Side-chain choices in an antibody Fv against ribosome-binding factor A

The target was ribosome-binding factor A from a Marinimicrobia bacterium, a member of a protein family that helps the small ribosomal subunit mature. The site spread across its beta strands, a neighbouring helix and adjoining loops, mixing charged groups with hydrophobic surface.

Target sequence: MKLKKSKENLRAQLPYKRTQRVGEQIQEILGEIALKYINLSPFGFVTFTSVDLSPDFHLAKVYFSVYQPKKEIQDIERELNRLTKAFKKYMGPELHIRTTPDLQFIFDESMVYHEKIEEVLNSITPRKKNDR

Starting antibody Fv: VH: QVQLVQSGAEVKKPGASVKVSCKAFGYIFSDYAMHWVRQAPGQGLEWVGWILPGSGIQRYAQKFQGRVTMTRDTSISTAYMELSRLRSDDTAVYYCARLLTKRRKSRSSWGQGTMVTVSS VL: DIQMTQSPSSVSASVGDRVTIACQASQYISNMLNWYQQRPGKAPQLLIYAASNLQSGVPSRFSGSGSGTDFTLTINSLQPEDFATYYCQQEWNFPRTFGGGTKLEIK

Here is the predicted structure of the unmutated complex.
């Protein structure tokens, strides 16, 4: 994990640029919350891929992907959205804005997981595919 | 270029099932979601769902949940949509499509459509 | 579900006219709105993505604007091939939803 950009958070010159920076902060904070406080392993390996923050900072749309999902994606999405209050509770103290945004989790359909990733991994450790 | 070729028109009775195929050409089939959209005669467009061909993960609009199944065969770059317990109001042209998304700005492409007629 | 309301439902116009089509979302969708053209008997084709970006190969007489909930498609100097039905579509939430369409007819 790299040094937090929040320590060098200079005043954003444009509202658009600020919403992007705060969105990136939210993404990082949510990742830490899932690592430390809110166990998502019943869903599979959940990652937060991006955050779109509304211009008024009241809604953060959180895109997620799931490696090796243990449930149907629509069920995972629904259950994540039942956890929004819990995520907000941990997130609020970490944000330096007047209002902690509401969260909406949505599955990231643009994230590609397929056999190409498997092929790259197997080319690094080709024991099973080549002989045995 | 990108081309999506669908199976031919179908005439079905109420209560039957229909399975529409969509063969993809000109791109890496596993890299893009395949959407299904239908259009009743003289009506607008209605999203049915999508499948991610690489993983087989799918998502359906709530009104079709329990009646639609989307599958694919990556070895022949073909997606399938099966709709069961057909009703007369399922009469529509069914399209497969690769839709553009904000996060992946690829060219949109649509199949030619498959007319499914449900009548007694 | 996000409702997409298009107006008008139909428009009669002449070649060379300027036409504006409106699309309103039932909730905030940022700029996550696409416009499609559908000619009779054909599949829809993408014209505009992200509210205002022309898809490759689309003539510059087409333009889109708006954000939030209110969006417009403008066609300057109509050509005979522009007589078709136009649909807006949101990609903010699932399910993806379309407007009811605007049929553009020759006067």
């Amino acid at each position: 994990m790299k040094l937090k950009k929040s320590k060098e958070n200079l005043r954003a010159q444009l509202p658009y640029k600020r919403t992007q920076r705060v969105g990136e902060q939210i993404q990082e904070i949510l990742g830490e919350i899932a690592l430390k406080y809110i166990n998502l392993s019943p869903f599979g390996f959940v990652t937060f891929t991006s955050v779109d923050l509304s211009p008024d900072f009241h809604l953060a749309k959180v895109y997620f992907s799931v490696y090796q999902p243990k449930k149907e994606i629509q069920d995972i999405e629904r259950e994540l959205n039942r956890l929004t209050k819990a995520f907000k509770k941990y997130m609020g103290p970490e944000l330096h804005i007047r209002t902690t945004p509401d969260l909406q989790f949505i599955f990231d359909e643009s994230m590609v997981y397929h056999e190409k990733i498997e092929e790259v991994l197997n080319s690094i450790t080709p024991r099973k595919k080549n002989d045995r | 270029q990108v081309q999506l070729v669908q199976s031919g028109a179908e005439v079905k009775k109420p209560g039957a099932s229909v399975k529409v195929s969509c063969k993809a050409f000109g791109y890496i089939f596993s890299d893009y979601a395949m959407h299904w959209v239908r259009q009743a005669p003289g009506q607008g467009l209605e999203w049915v769902g999508w499948i991610l061909p690489g993983s087989g993960i799918q998502r359906y609009a709530q009104k079709f949940q329990g009646r639609v199944t989307m599958t694919r065969d990556t070895s022949i770059s073909t997606a399938y949509m099966e709709l069961s317990r057909l009703r007369s109001d399922d009469t529509a042209v069914y399209y497969c499509a690769r839709l553009l998304t904000k996060r992946r700005k690829s060219r949109s492409s649509w199949g030619q459509g498959t007319m499914v007629t449900v009548s007694s | 579900d996000i409702q997409m309301t298009q107006s008008p439902s139909s428009v009669s116009a002449s070649v060379g006219d300027r036409v504006t089509i409106a699309c309103q979302a039932s909730q905030y969708i940022s700029n996550m709105l696409n416009w499609y053209q559908q000619r009779p008997g054909k599949a829809p084709q993408l014209l505009i993505y992200a509210a205002s970006n022309l898809q490759s190969g689309v003539p510059s007489r087409f333009s889109g604007s708006g954000s939030g909930t209110d969006f417009t498609l403008t066609i300057n100097s109509l050509q005979p091939e522009d007589f078709a039905t136009y649909y807006c579509q949101q990609e903010w939430n699932f399910p993806r939803t379309f407007g009811g369409g605007t049929k553009l007819e020759i006067k």

All structures and binding outcomes here were computed predictions, and experiments might tell a different story. Binder residues carry the label VH or VL, and numbering runs sequentially along each chain. Each variant was built on the best design so far, the incumbent, and compared with it.

Tyrosine in place of VH Thr101, in CDR-H3, was predicted to be harmful. The threonine had only grazed target Glu109 and Ser110, yet with tyrosine the binder could not be placed reliably. A lightly engaged position may still lack room for an aromatic ring. Threonine stayed.

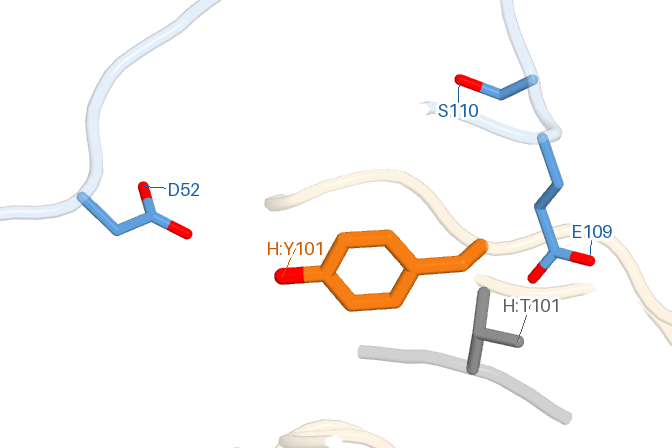
Tyrosine (new, orange) in place of VH Thr101 (old, gray), with target Asp52, Glu109 and Ser110 in blue. These views use one predicted model apiece and draw its polar contacts as dashes; the text goes by what most predictions agree on, which may be fewer bonds.

With serine in place of VL Tyr28, in CDR-L1, the mutation was predicted to be harmful. Tyrosine had made only glancing contact with target Ser54 and Pro55, but the serine variant had no dependable binding orientation. Such faint contacts did not explain the loss. Tyrosine was kept.

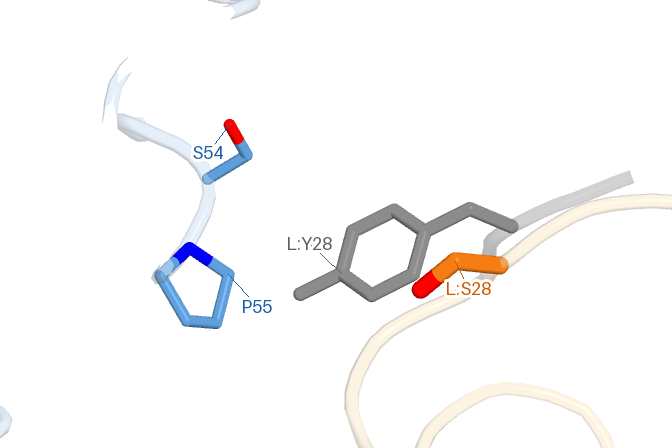
Serine in place of VL Tyr28, with target Ser54 and Pro55.

Phenylalanine in place of VL Asn93, in CDR-L3, was predicted to be very harmful and was discarded. The asparagine had hydrogen-bonded to Lys61 and Gln104 on the target's strands. A phenyl ring cannot reproduce those bonds and needs more space, which may be why the modelled complex became uncertain.

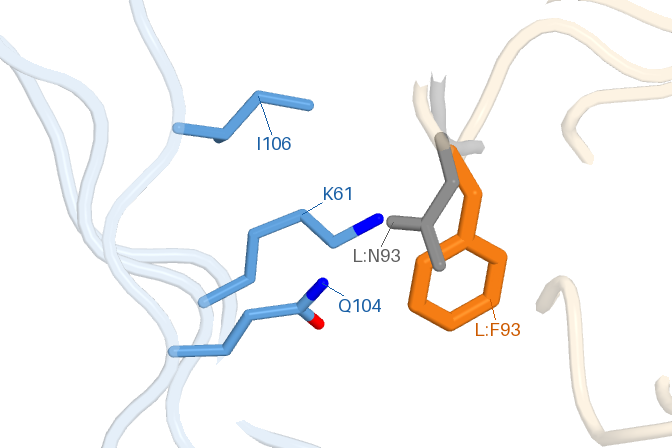
Phenylalanine in place of VL Asn93, overlaid on the earlier design's pose, with target Lys61, Gln104 and Ile106.

In CDR-H2, proline in place of VH Leu52 was predicted to do great harm. Leucine had rested against target Phe107, a natural hydrophobic pairing, and the proline variant found no convincing fit. Proline probably gave up that packing and may also have distorted the loop's backbone. The incumbent stood.

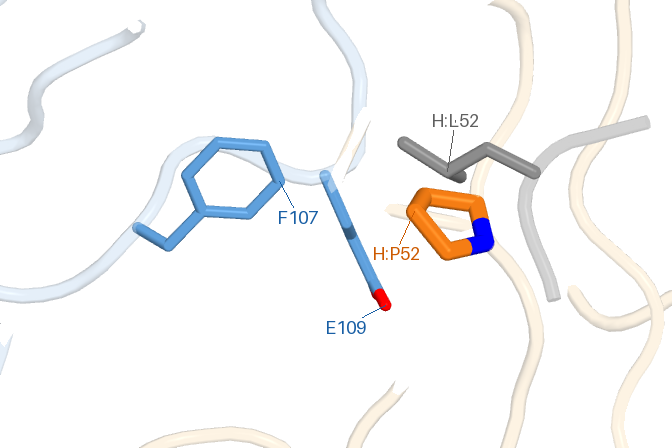
Proline in place of VH Leu52, overlaid on the earlier design's pose, with target Phe107 and Glu109.

Tryptophan in place of VH Ser55, also in CDR-H2, was predicted to be harmless but no improvement. The indole packed against target Tyr113, which serine had scarcely reached. However, VH Gln65 lost its hydrogen bond to target Gln74, and VL Phe94 lost its packing with target Ile106. Gain and loss seemed to cancel, and serine remained.

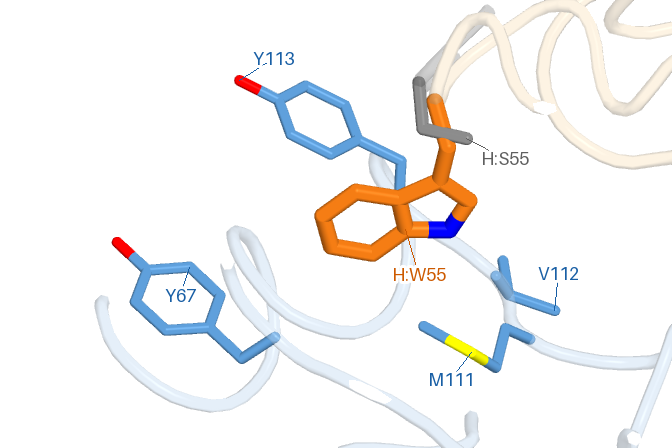
Tryptophan in place of VH Ser55, with target Tyr67, Met111, Val112 and Tyr113.

Tryptophan in place of VL Phe94, in CDR-L3, was predicted to be very helpful, and this variant became the incumbent. Like phenylalanine, it lay against target Ile106 and Glu109, but it added a hydrogen bond to the backbone of target Phe107. An indole offers both a broad face and an NH donor, a likely reason for the gain. Nearby, VH Ala33 came against target Glu109 and VH Trp50 against target Ile73, while VH Trp50 lost its hydrogen bond to Glu109 and VH Arg103 let go of target Ser50 and Tyr63.

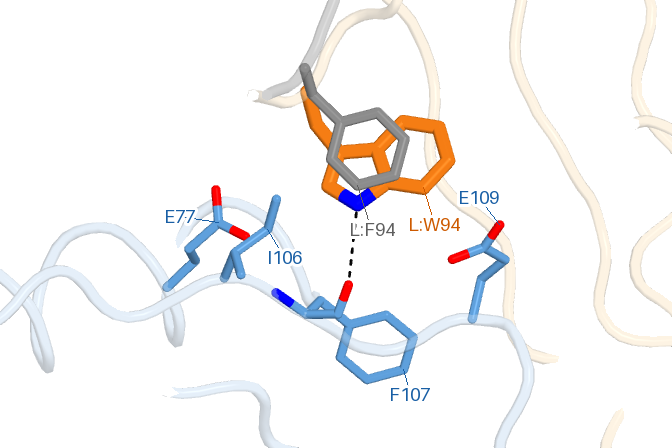
Tryptophan in place of VL Phe94, with target Glu77, Ile106, Phe107 and Glu109.

Phenylalanine in place of VH Ile57, in CDR-H2, came out as very harmful in the prediction. Isoleucine had nestled against target Pro69 and Ile73, whereas the variant had no trustworthy placement. Both side chains are hydrophobic, so the ring's size and shape were the probable trouble. Isoleucine was retained.

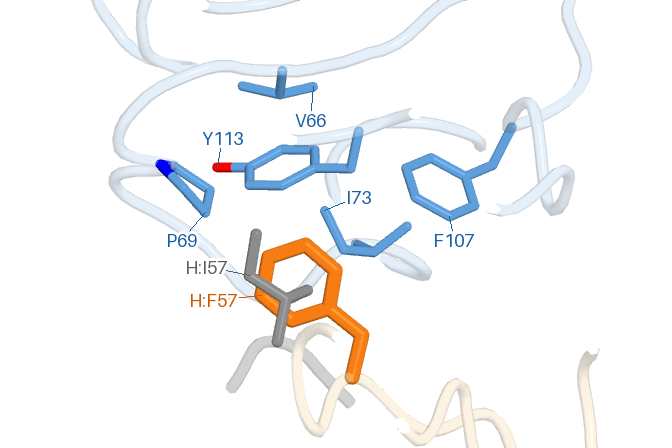
Phenylalanine in place of VH Ile57, with target Val66, Pro69, Ile73, Phe107 and Tyr113.

Asparagine in place of VH Arg59, in CDR-H2, was predicted to be severely harmful and was dropped. Arginine had lain along Gln74 of the target helix and formed a salt bridge with its Glu77. Short, neutral asparagine merely brushed Gln74, and the contacts of VH Ala33 with target Glu109 and VH Trp50 with target Ile73 also disappeared. Reach and positive charge both appeared to matter.

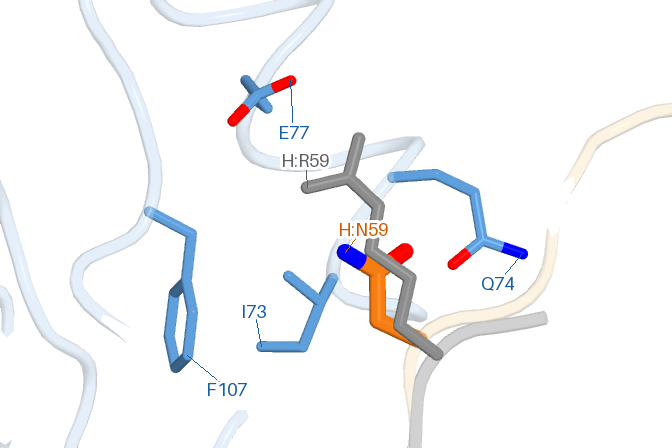
Asparagine in place of VH Arg59, with target Ile73, Gln74, Glu77 and Phe107.

Next door, threonine in place of VH Gln58 was predicted to be helpful and was carried forward. Both residues only skimmed target Ile73, so the contacts did not account for the improvement. A beta-branched residue might have steadied the backbone between VH Ile57 and Arg59, though that was conjecture.

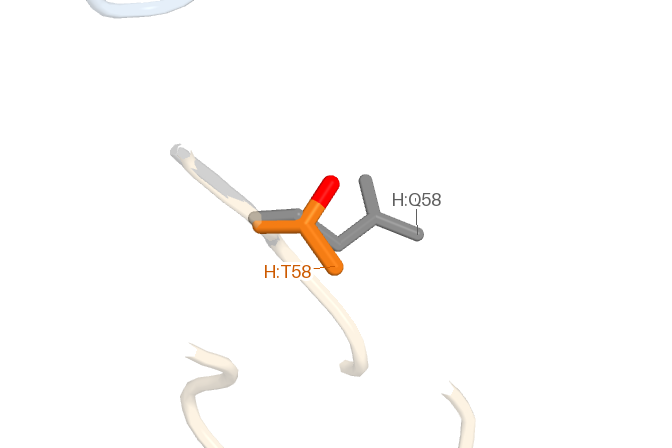
Threonine in place of VH Gln58, with no target residue near enough to be drawn.

For leucine in place of VH Ile57, the predicted effect was harmless, with no clear benefit. Leucine kept the packing with target Pro69 but not with Ile73. Set beside the phenylalanine result, this suggested that the patch accepted aliphatic side chains of similar volume. The incumbent kept its isoleucine.

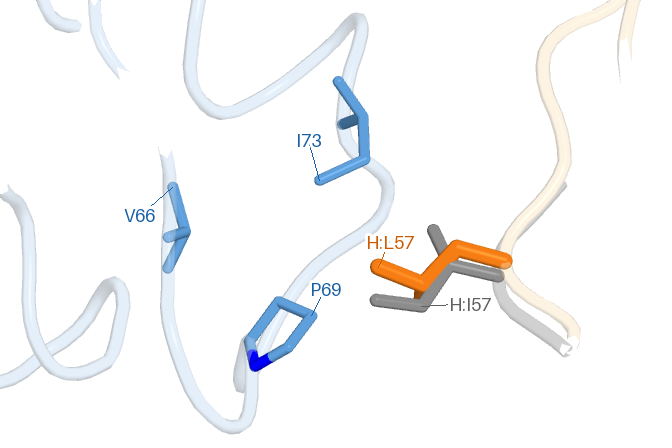
Leucine in place of VH Ile57, with target Val66, Pro69 and Ile73.

Valine in place of VH Trp50, in CDR-H2, was predicted to be very harmful. The tryptophan had covered target Phe107 and Glu109, and without it the arrangement of the complex was in doubt. Valine was probably too small to fill the space at the middle of the site, and tryptophan stayed.

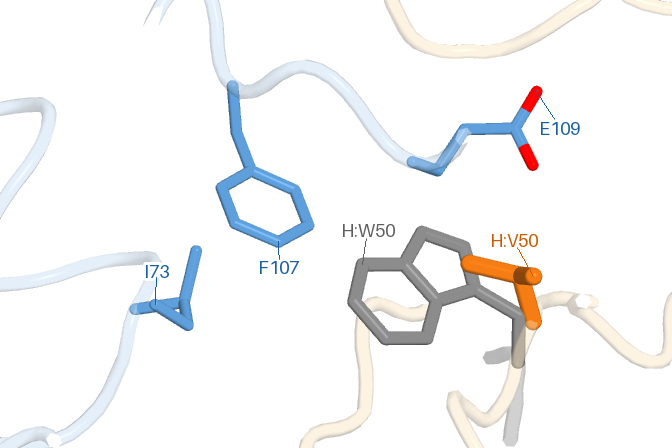
Valine in place of VH Trp50, with target Ile73, Phe107 and Glu109.

In CDR-L3, phenylalanine in place of VL Trp92 was predicted to be harmful and was not adopted. It preserved the packing and backbone hydrogen bond with target Lys61 but lost target Leu59, suggesting that the larger ring was needed to span both. Elsewhere, a hydrogen bond formed between VH Gln65 and target Gln74, while that between VH Asp31 and target His114 broke.

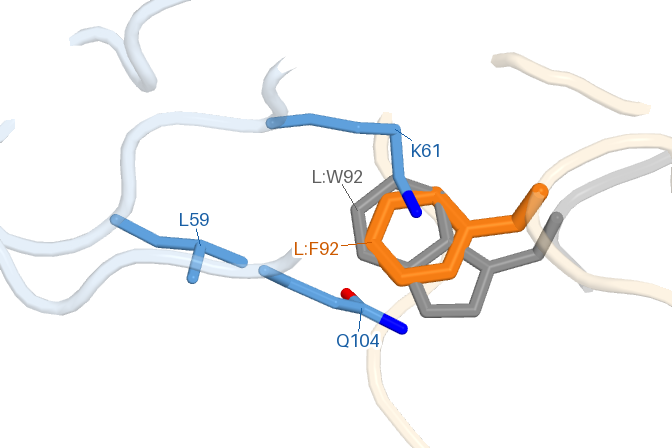
Phenylalanine in place of VL Trp92, with target Leu59, Lys61 and Gln104.

Tryptophan in place of VH Asp31, in CDR-H1, was a harmful mutation by prediction. It traded the hydrogen bond to target His114 for packing against target Lys116, and VL Arg96 gained a salt bridge with target Glu109. The small polar partner for the histidine apparently suited this edge better than a bulky ring. Aspartate remained.

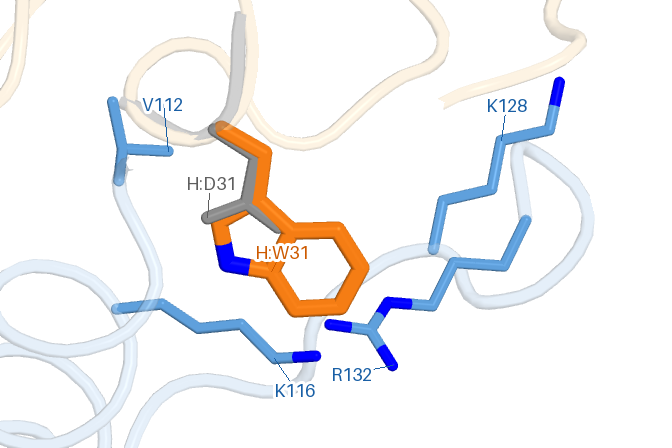
Tryptophan in place of VH Asp31, the old binder overlaid on the new pose, with target Val112, Lys116, Lys128 and Arg132.

Tyrosine in place of VL Trp94 was predicted to be strongly harmful, leaving the incumbent unchanged. Tyrosine still met target Ile106, but it hydrogen-bonded to Glu109 instead of packing there, and the bond to the Phe107 backbone vanished. VH Asp31, Ala33 and Ile57 lost their contacts with target His114, Glu109 and Pro69, respectively. Target Glu109 gained a hydrogen bond from VH Trp50 and a salt bridge from VL Arg96, but extra polar contacts to this carboxylate seemed a poor substitute for the indole's fit.

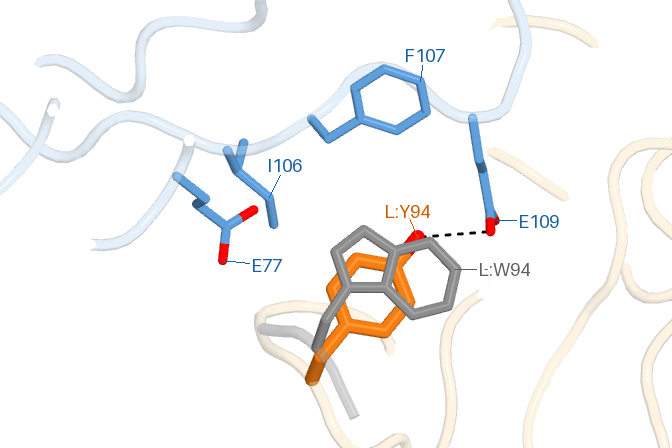
Tyrosine in place of VL Trp94, with target Glu77, Ile106, Phe107 and Glu109.

Serine in place of VH Thr101 was predicted to be helpful and gave a new incumbent. Threonine by then sat against target Ser110, and serine did the same, so the contacts offered no explanation. Because removing a methyl group helped where tyrosine had hurt, limited space was a reasonable inference.

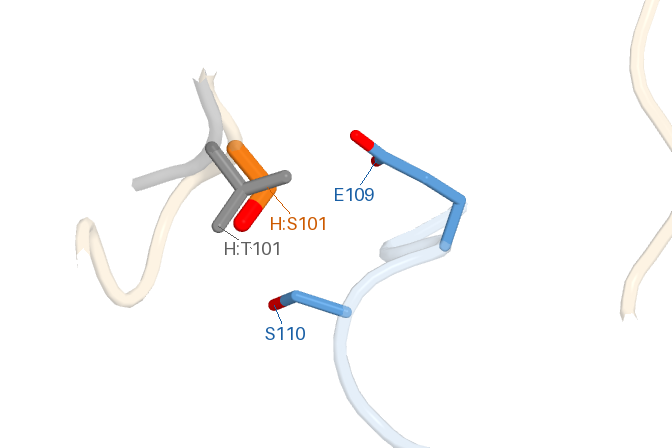
Serine in place of VH Thr101, with target Glu109 and Ser110.

Tyrosine in place of VH Lys102, in CDR-H3, was predicted to be very harmful and was set aside. Lysine had formed a salt bridge with target Asp52 and leaned on target Tyr63, while tyrosine made no lasting contact. VH Arg103 shifted from target Ser110 to Ser50 and Tyr63, and VH Arg104 took up Ser110. That rearrangement apparently could not replace the charge pair.

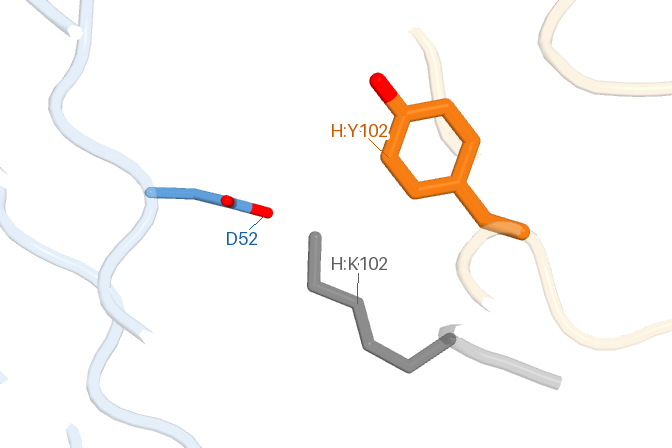
Tyrosine in place of VH Lys102, the old binder overlaid on the new pose, with target Asp52.

Valine in place of VL Trp94 was predicted to do severe harm, and no well-defined complex emerged. Valine lacks the surface with which tryptophan had covered target Ile106 and Glu109, and its side chain cannot hydrogen-bond to the Phe107 backbone. Since phenylalanine and tyrosine also fell far short, the position seemed to call for the indole itself, which was kept.

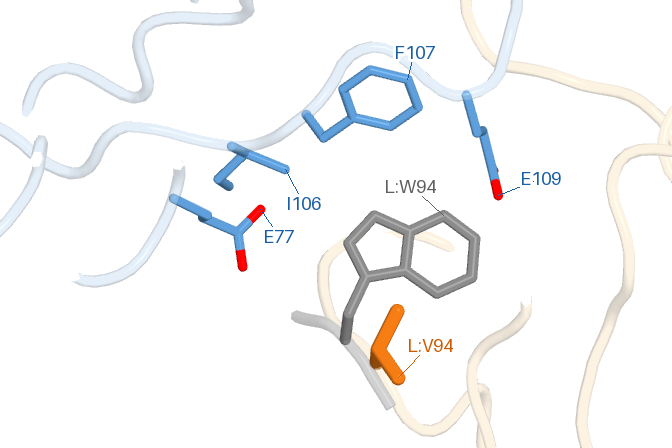
Valine in place of VL Trp94, with target Glu77, Ile106, Phe107 and Glu109.

The best design overall carried tryptophan in place of VL Phe94, threonine in place of VH Gln58 and serine in place of VH Thr101. It was predicted to be far better than the start, and its interface was modelled with confidence.

Final sequence: VH: QVQLVQSGAEVKKPGASVKVSCKAFGYIFSDYAMHWVRQAPGQGLEWVGWILPGSGITRYAQKFQGRVTMTRDTSISTAYMELSRLRSDDTAVYYCARLLSKRRKSRSSWGQGTMVTVSS VL: DIQMTQSPSSVSASVGDRVTIACQASQYISNMLNWYQQRPGKAPQLLIYAASNLQSGVPSRFSGSGSGTDFTLTINSLQPEDFATYYCQQEWNWPRTFGGGTKLEIK

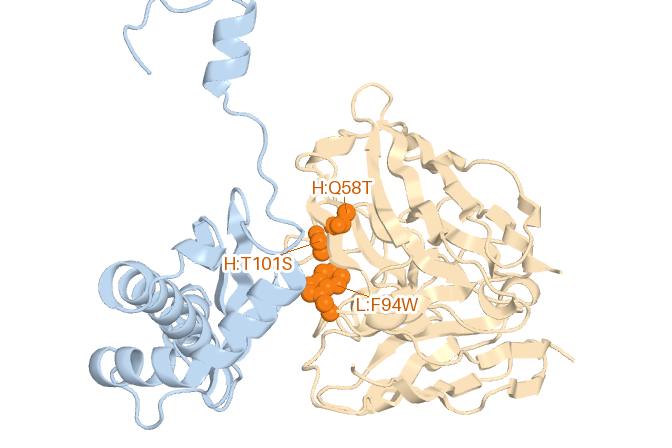
The whole final complex, with the target pale blue, the binder pale orange and the side chains that differ from the start as orange spheres.

The predictions favored a binder that surrounded target Ile106, Phe107 and Glu109 with large hydrophobic side chains: VH Trp50, VH Leu52 and VL Trp94, whose indole also bonded to the target backbone. On the flanks they favored tryptophan at VL 92, across target Leu59 and Lys61, and isoleucine or leucine at VH 57, beside target Pro69. The preferred polar pairings were VH Arg59 with target Glu77, VH Lys102 with target Asp52, VL Asn93 with target Lys61 and Gln104, and VH Asp31 with target His114. Serine at VH 101, threonine at VH 58 and tyrosine at VL 28 were also favored, for reasons the contacts left open.

The predictions went against shrinking the interface tryptophans, removing the positive charges at VH 59 and 102, and placing proline at VH 52. They also disfavored the aromatic rings tried at VH 31, 57, 101 and 102 and at VL 93. Added bulk paid off only at VL 94, where it preserved existing packing and brought a hydrogen bond as well.